Side-chain substitutions in a nanobody against HPr

The target is the phosphocarrier protein HPr from Bacillota.

Target sequence: MVEKVFTVKNPTGLHARPATLLVQKASSFPCEITIVKGDKQVNAKSIMGIMSLGVRQGDEIKVVVNGENEDEALQAIGEILESEHE

Starting nanobody, numbered sequentially along the chain: QVQLVESGGGLVQPGGSLRLSCAASGFTFYEIAMNWVRQPPGKGLEWVSGISDDGDLKVYADSVEGRFTIIRDNDKKMVYLQMTSLKTEDTAVYYCAKDNGGPKSPYNSPLAHEGQGTQVTVSS

All structures and binding outcomes described here are computed predictions, and none has been measured.

1. The first candidate puts phenylalanine in place of both Gly102 and Asn108, and glycine in place of Ser105, all in the binder's CDR3 loop. Predicted binding is essentially unchanged. Phe102 lies against target Met48, Gly49 and Ser52, and the Gly105 backbone hydrogen-bonds to target Asn43, but binder Ala33 loses its contact with Met48. Gains and losses may cancel, and the starting design remains the incumbent.

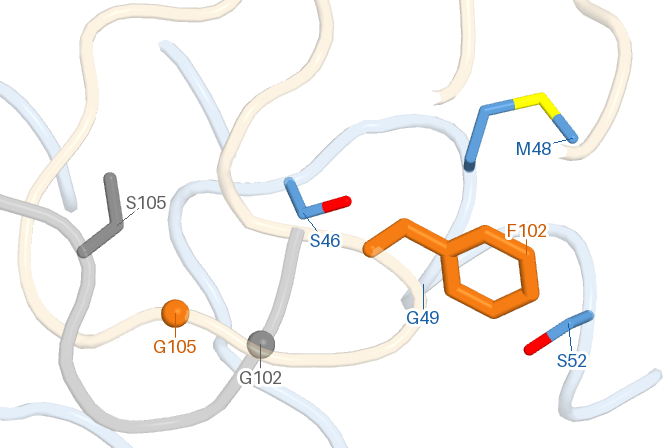
Phe102 and Gly105 with target Met48, Gly49 and Ser52, the old binder overlaid on the new pose; old side chains are gray, new ones orange and target residues blue. Dashes in these pictures mark polar contacts in a single prediction; the text goes by what most predictions agree on, which may be fewer bonds.

2. With serine in place of Asp99, tyrosine in place of Ser105 and threonine in place of Asn108, the modelled interaction gets much weaker. In the incumbent, Asp99 hydrogen-bonds to target Ser46 and to the backbone of Ile47 and Met48, at the start of a helix. A short, neutral serine probably cannot do the same, although this candidate has no reliable pose to inspect.

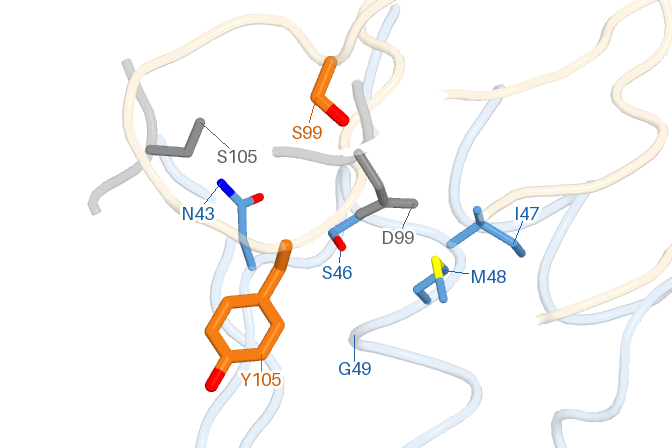
Ser99 and Tyr105 with target Asn43 and Ser46 through Gly49.

3. Arginine in place of the binder's Ser52, asparagine in place of Asp99 and methionine in place of Ser105 make a far poorer predicted binder. Its placement on HPr is uncertain. Asparagine keeps the size of aspartate without the negative charge, which suits the exposed backbone amides at a helix start. Charge may therefore matter, though the accompanying substitutions could share the blame.

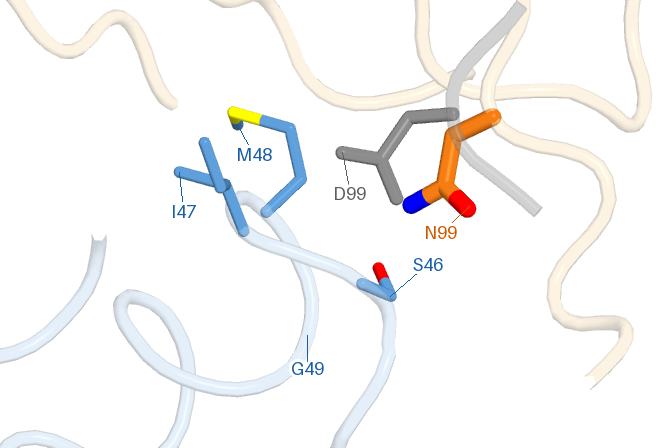
Asn99, laid onto the incumbent's pose, with target Ser46 through Gly49.

4. Tyrosine in place of Ser52 in CDR2, with histidine in place of Gly102 and threonine in place of Ser105, is predicted to diminish binding. Binder Ser52 and Gly102 only graze target Met48 and Asn43, respectively, and Ser105 has no lasting contact. With no dependable pose for the candidate, these light contacts leave the loss unexplained.

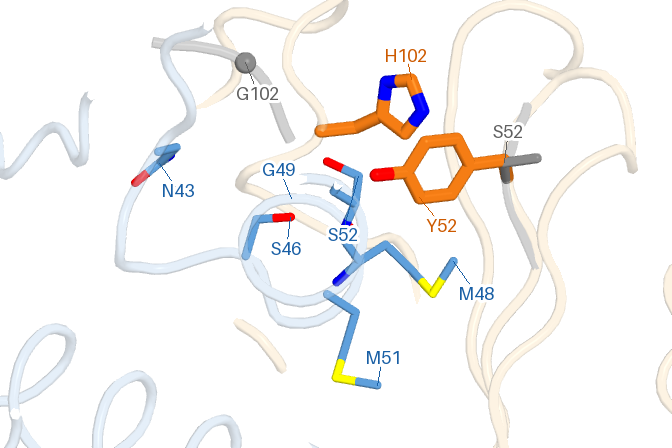
Tyr52 and His102, laid onto the incumbent's pose, with target Asn43, Met48 and Met51.

5. This candidate has leucine in place of Asp99, threonine in place of Gly102 and isoleucine in place of Asn108. It is a much poorer predicted binder, with no well-defined pose. A leucine side chain cannot accept hydrogen bonds, so losing the aspartate's bonds around target Ser46 is a likely cause.

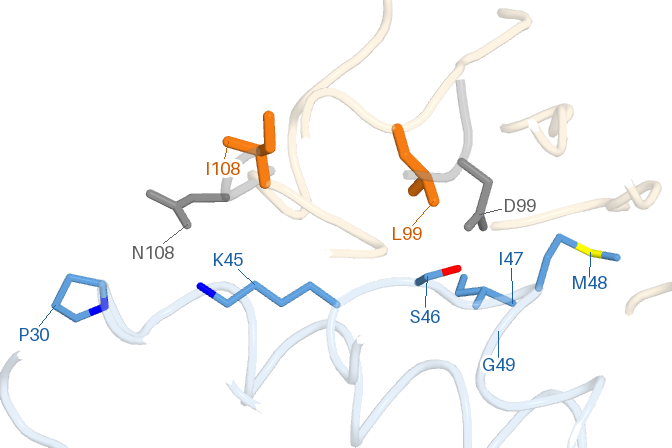
Leu99 and Ile108, laid onto the incumbent's pose, with target Pro30, Lys45, Ser46 and Met48.

6. Threonine in place of both Ala33 and Ser52 of the binder, with leucine in place of Tyr107, weakens the modelled interaction. Ala33, in CDR1, rests against target Met48, while Tyr107 only brushes target Lys45. Branched threonines might crowd the methionine, but the new pose is too uncertain to tell.

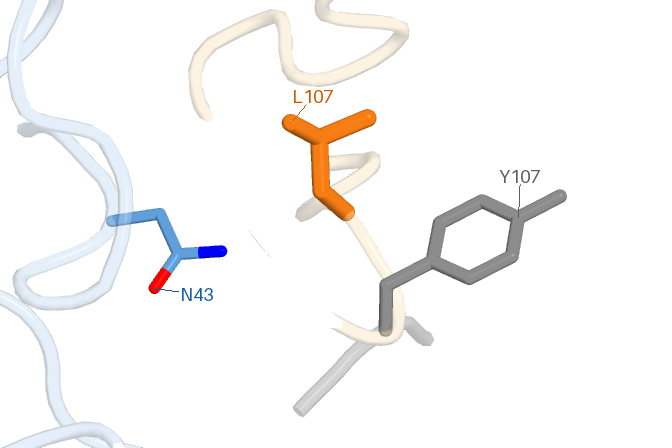
Leucine in place of Tyr107, with target Asn43.

7. Aspartate in place of both Gly101 and Gly102, with arginine in place of Pro106, is predicted to boost binding. The proline has no stable partner, whereas Arg106 lies along target Ser28, Phe29 and Pro30, at the end of a helix. The pose shifts, and binder Asn100 and Pro103 gain hydrogen bonds with target Lys45. The aspartates hardly touch HPr, so any help from them may come through loop shape. This candidate becomes the incumbent.

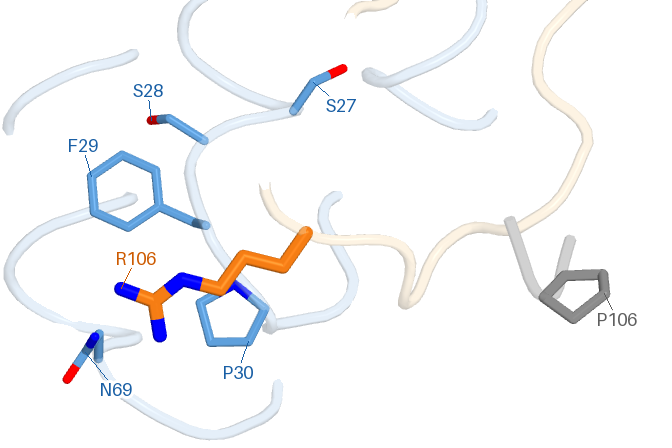
Arg106 with target Ser28, Phe29 and Pro30, the old binder overlaid on the new pose.

8. Phenylalanine in place of both Leu57 and Leu111, with lysine in place of Asn108, gives a better predicted binder. Phe57, in CDR2, keeps the leucine's contacts with target Met48 and Ser52. Phe111 reaches target Thr20 and Ile47, on separate helices, where Leu111 makes no consistent contact. Position 108 stays clear of HPr, so added nonpolar packing is the likeliest explanation. All three substitutions are carried forward.

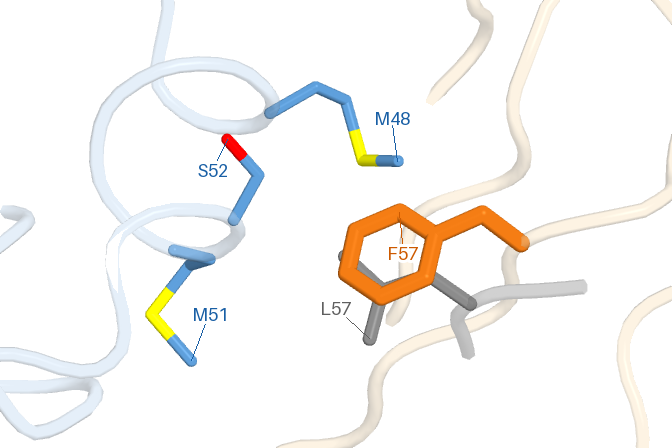
Phenylalanine in place of Leu57, with target Met48, Met51 and Ser52.

9. Next come leucine in place of Ala33, tryptophan in place of Ile51 and glutamine in place of Asn100. The modelled interaction gets far weaker. Positions 33 and 51 meet target Met48 much as before. Gln100 still lies against target Lys45 but lacks the asparagine's hydrogen bond to its backbone, perhaps because the extra methylene misplaces the amide.

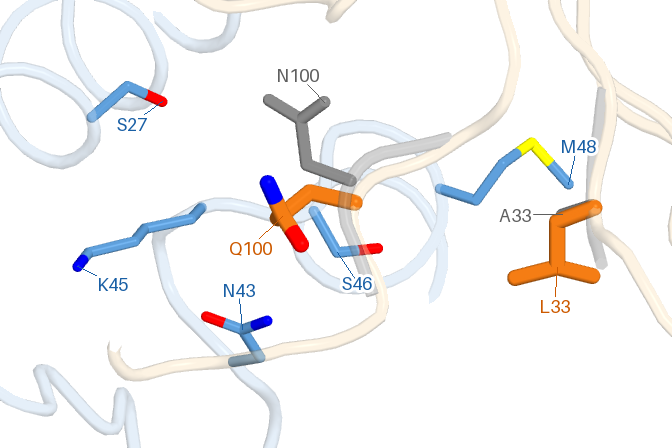
Gln100 and Leu33 with target Asn43, Lys45 and Met48.

10. Isoleucine in place of the binder's Ser52, glutamine in place of Asn100 and asparagine in place of Asp102 are predicted to diminish binding sharply. Contacts at positions 52 and 102 remain faint, and position 100 again loses its bond to the backbone of target Lys45. The repetition with different companions points toward glutamine, without isolating it.

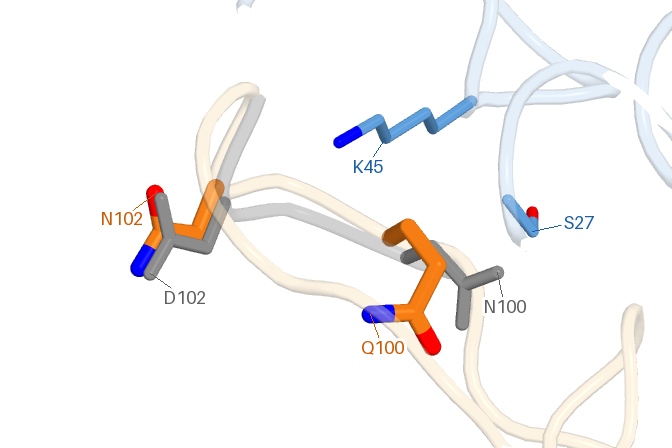
Gln100 and Asn102 with target Ser27 and Lys45.

11. The candidate with leucine in place of Asp102, asparagine in place of Ser105 and lysine in place of Tyr107 is a poorer predicted binder. In the incumbent, the Ser105 backbone hydrogen-bonds to target Lys45, while Tyr107 leans on target Ser27 and Lys45 and shares a backbone hydrogen bond with Ser27. These contacts fade, and a new bond from the Leu102 backbone to target Asn43 apparently does not compensate.

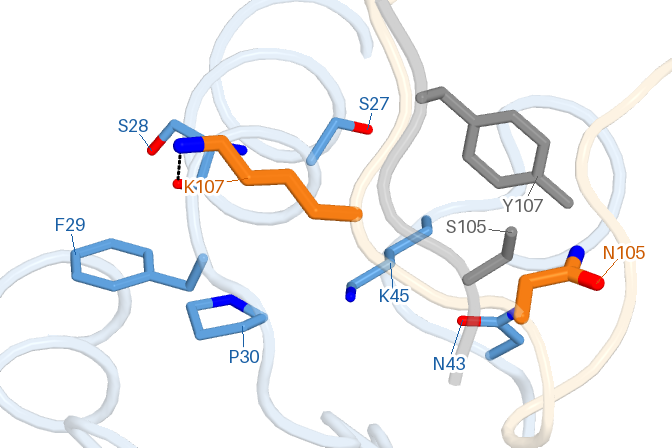
Lys107 and Asn105 with target Ser27, Asn43 and Lys45, the old binder overlaid on the new pose.

12. With tyrosine in place of Asp102 and asparagine in place of both Ser105 and Tyr107, the modelled interaction becomes much weaker. Positions 105 and 107 again lose their hold on target Lys45 and Ser27, and Tyr102 finds no steady partner. The pose also shifts, and hydrogen bonds from binder Asp62 to target His15 and from Asp99 to the target's Ile47 backbone disappear. This wider disruption may explain the larger loss.

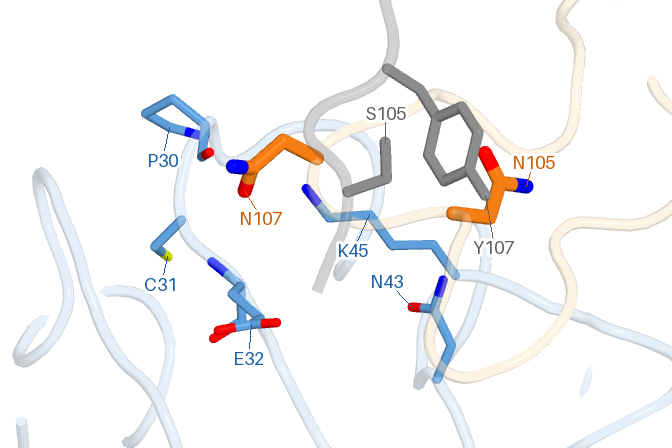
Asn107 and Asn105 with target Pro30, Glu32, Asn43 and Lys45, the old binder overlaid on the new pose.

13. Histidine in place of Phe57, methionine in place of Asp99 and tryptophan in place of Lys104 are predicted to diminish binding greatly. No trustworthy pose emerges. Methionine cannot reproduce the aspartate's hydrogen bonds, a plausible cause, but the packing of Phe57 against target Met48 and of Lys104 against target Glu32 is also at stake.

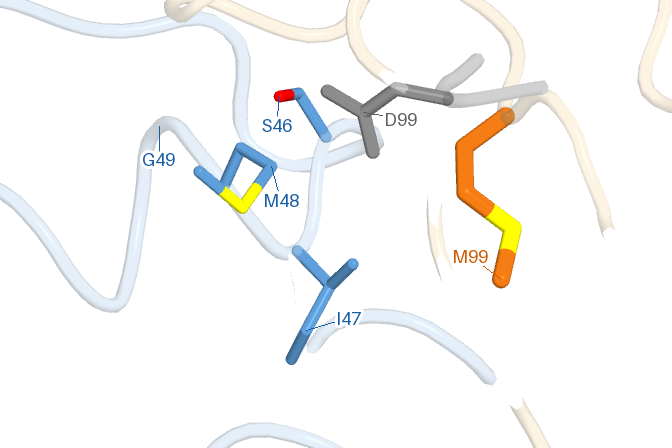
Met99, laid onto the incumbent's pose, with target Ser46 through Gly49.

14. Here the binder takes asparagine in place of Ser52, glutamate in place of Tyr107 and asparagine in place of Ser109. The modelled interaction gets stronger. Local contacts do not explain why: Asn52 only skims target Met48, Asn109 has no stable contact, and Glu107 gives up the tyrosine's packing and backbone bond. The benefit may be indirect, since binder Pro110 now meets target Ser27 and Phe111 meets target Gln24, although Pro103 and Arg106 lose contacts. This candidate is the new incumbent.

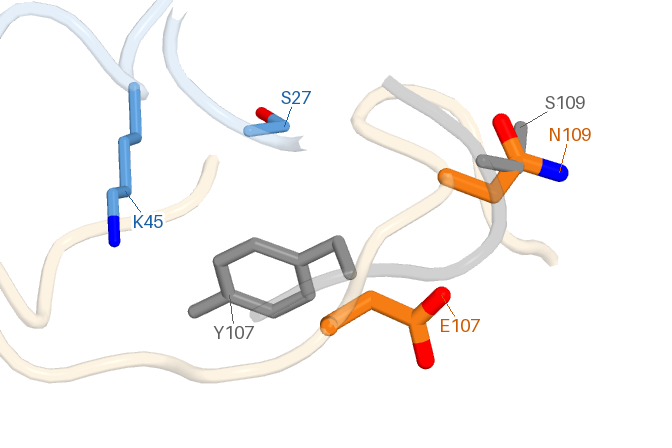
Glu107 and Asn109 with target Ser27 and Lys45.

15. Tyrosine in place of each of Val59, Asp99 and Asn100 yields a far poorer predicted binder that cannot be placed with confidence. In the incumbent, Val59 sits against target Met48 and Met51, while Asp99 and Asn100 hydrogen-bond to target Ser46 and Asn43, respectively. Large rings probably fit badly at these closely engaged positions.

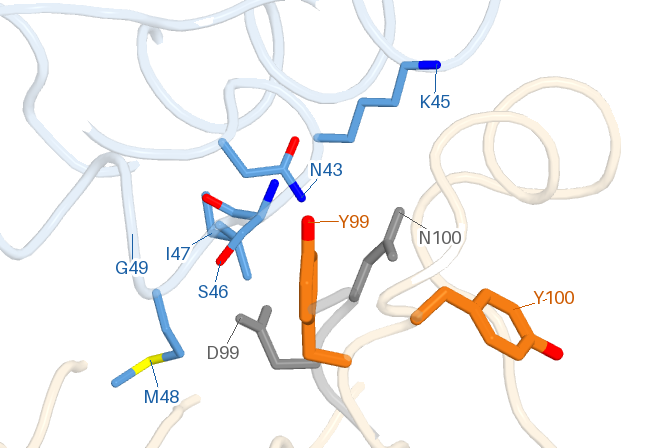
Tyr99 and Tyr100, laid onto the incumbent's pose, with target Asn43 and Lys45 through Gly49.

16. Restoring serine in place of Asn52, with alanine in place of Ser105 and threonine in place of Arg106, is predicted to diminish binding. Position 52 remains marginal, and Ala105 keeps the backbone bond to target Lys45. The incumbent's Arg106, however, forms a salt bridge with target Glu68, whereas Thr106 merely rests on target Ser28. Losing that charge pair may outweigh the hydrogen bonds gained elsewhere in CDR3.

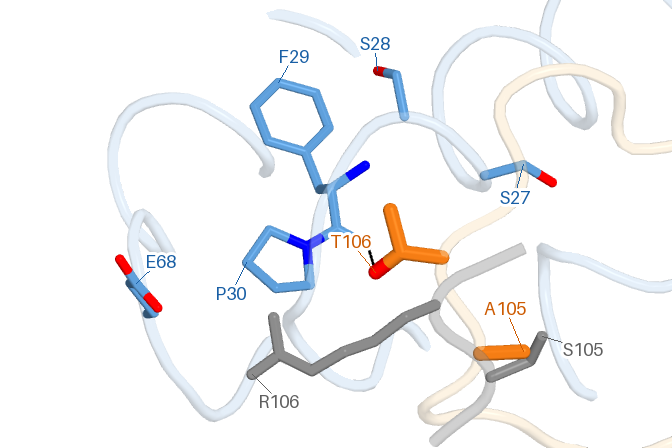
Thr106 and Ala105 with target Ser28, Pro30 and Glu68.

17. Serine in place of Asn100, arginine in place of Asp102 and valine in place of Pro103 make the modelled interaction much weaker. Ser100 bonds to the backbone of target Lys45, but lacks the asparagine's packing on that residue and its backbone bond to target Asn43. Val103 also touches Asn43 more lightly than proline does, suggesting a looser grip on this strand.

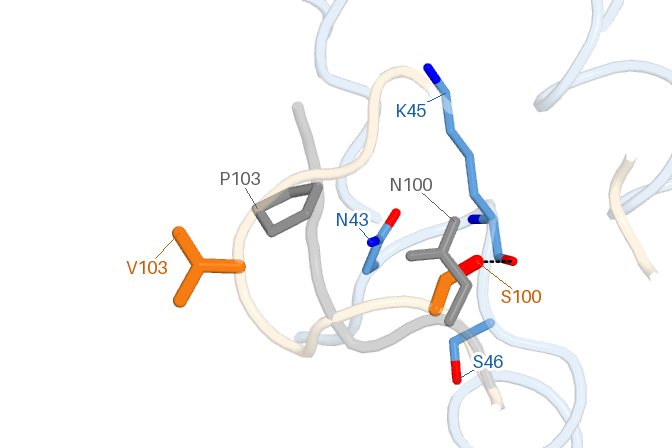
Ser100 and Val103 with target Asn43, Lys45 and Ser46.

18. With tryptophan in place of Asn100, arginine in place of Asp102 and histidine in place of Lys104, the candidate is a poorer predicted binder. In a shifted pose, His104 trades the lysine's contact with target Glu32 for hydrogen bonds to target Thr34 and Gln41. Trp100 keeps the backbone bond to target Asn43, but it and Ser105 release target Lys45, and Pro110 leaves target Gln24 and Ser27. The new bonds seem not to repay these losses.

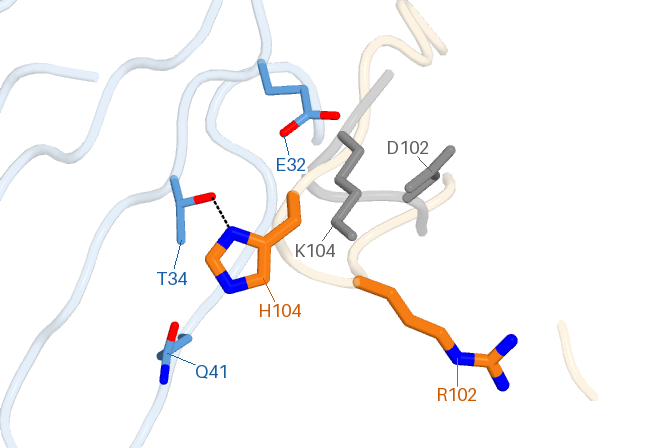
His104 and Arg102 with target Glu32, Thr34 and Gln41, the old binder overlaid on the new pose.

The best design overall is candidate 14, which also carries the substitutions of candidates 7 and 8. It is a far better predicted binder than the starting nanobody, and its interface is modelled with moderate confidence.

Final sequence: QVQLVESGGGLVQPGGSLRLSCAASGFTFYEIAMNWVRQPPGKGLEWVSGINDDGDFKVYADSVEGRFTIIRDNDKKMVYLQMTSLKTEDTAVYYCAKDNDDPKSREKNPFAHEGQGTQVTVSS

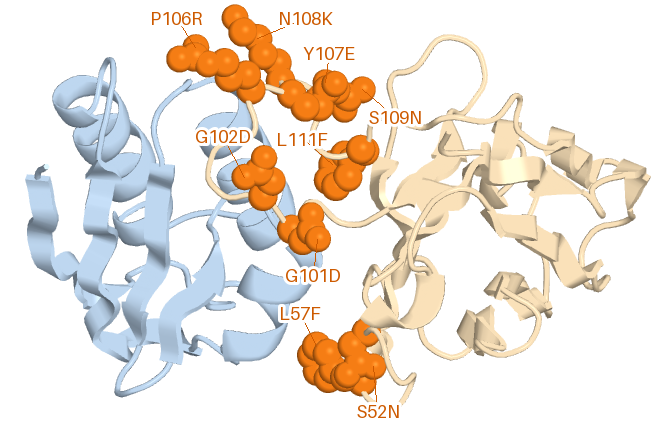
The final complex, with the target pale blue, the binder pale orange and side chains that differ from the start as orange spheres.

Against HPr, the predictions most consistently favor aspartate at binder position 99, where it hydrogen-bonds to target Ser46 and the backbone of Ile47 and Met48. Beside it they favor asparagine at 100, engaging target Asn43 and Lys45. Every candidate that replaces either is a poorer predicted binder, although no substitution is tested alone.

Around this polar center, the predictions favor nonpolar packing on the target's helices. Binder Ala33, Phe57 and Val59 surround target Met48, Trp47 covers target Ala16 and Ile47, Phe111 spans target Thr20, Gln24 and Ile47, and Pro110 lies on target Val23, Gln24 and Ser27. Further polar contacts complete the interface: binder Arg106 pairs with target Glu68, Asp62 bonds to target His15, and the backbone at 105 bonds to target Lys45.

The predictions argue against a neutral residue at 99, a longer or shorter one at 100 and, more tentatively, added bulk at 33 or loss of the long, positive side chain at 106. They favor new contacts that leave this core intact over those gained at its expense.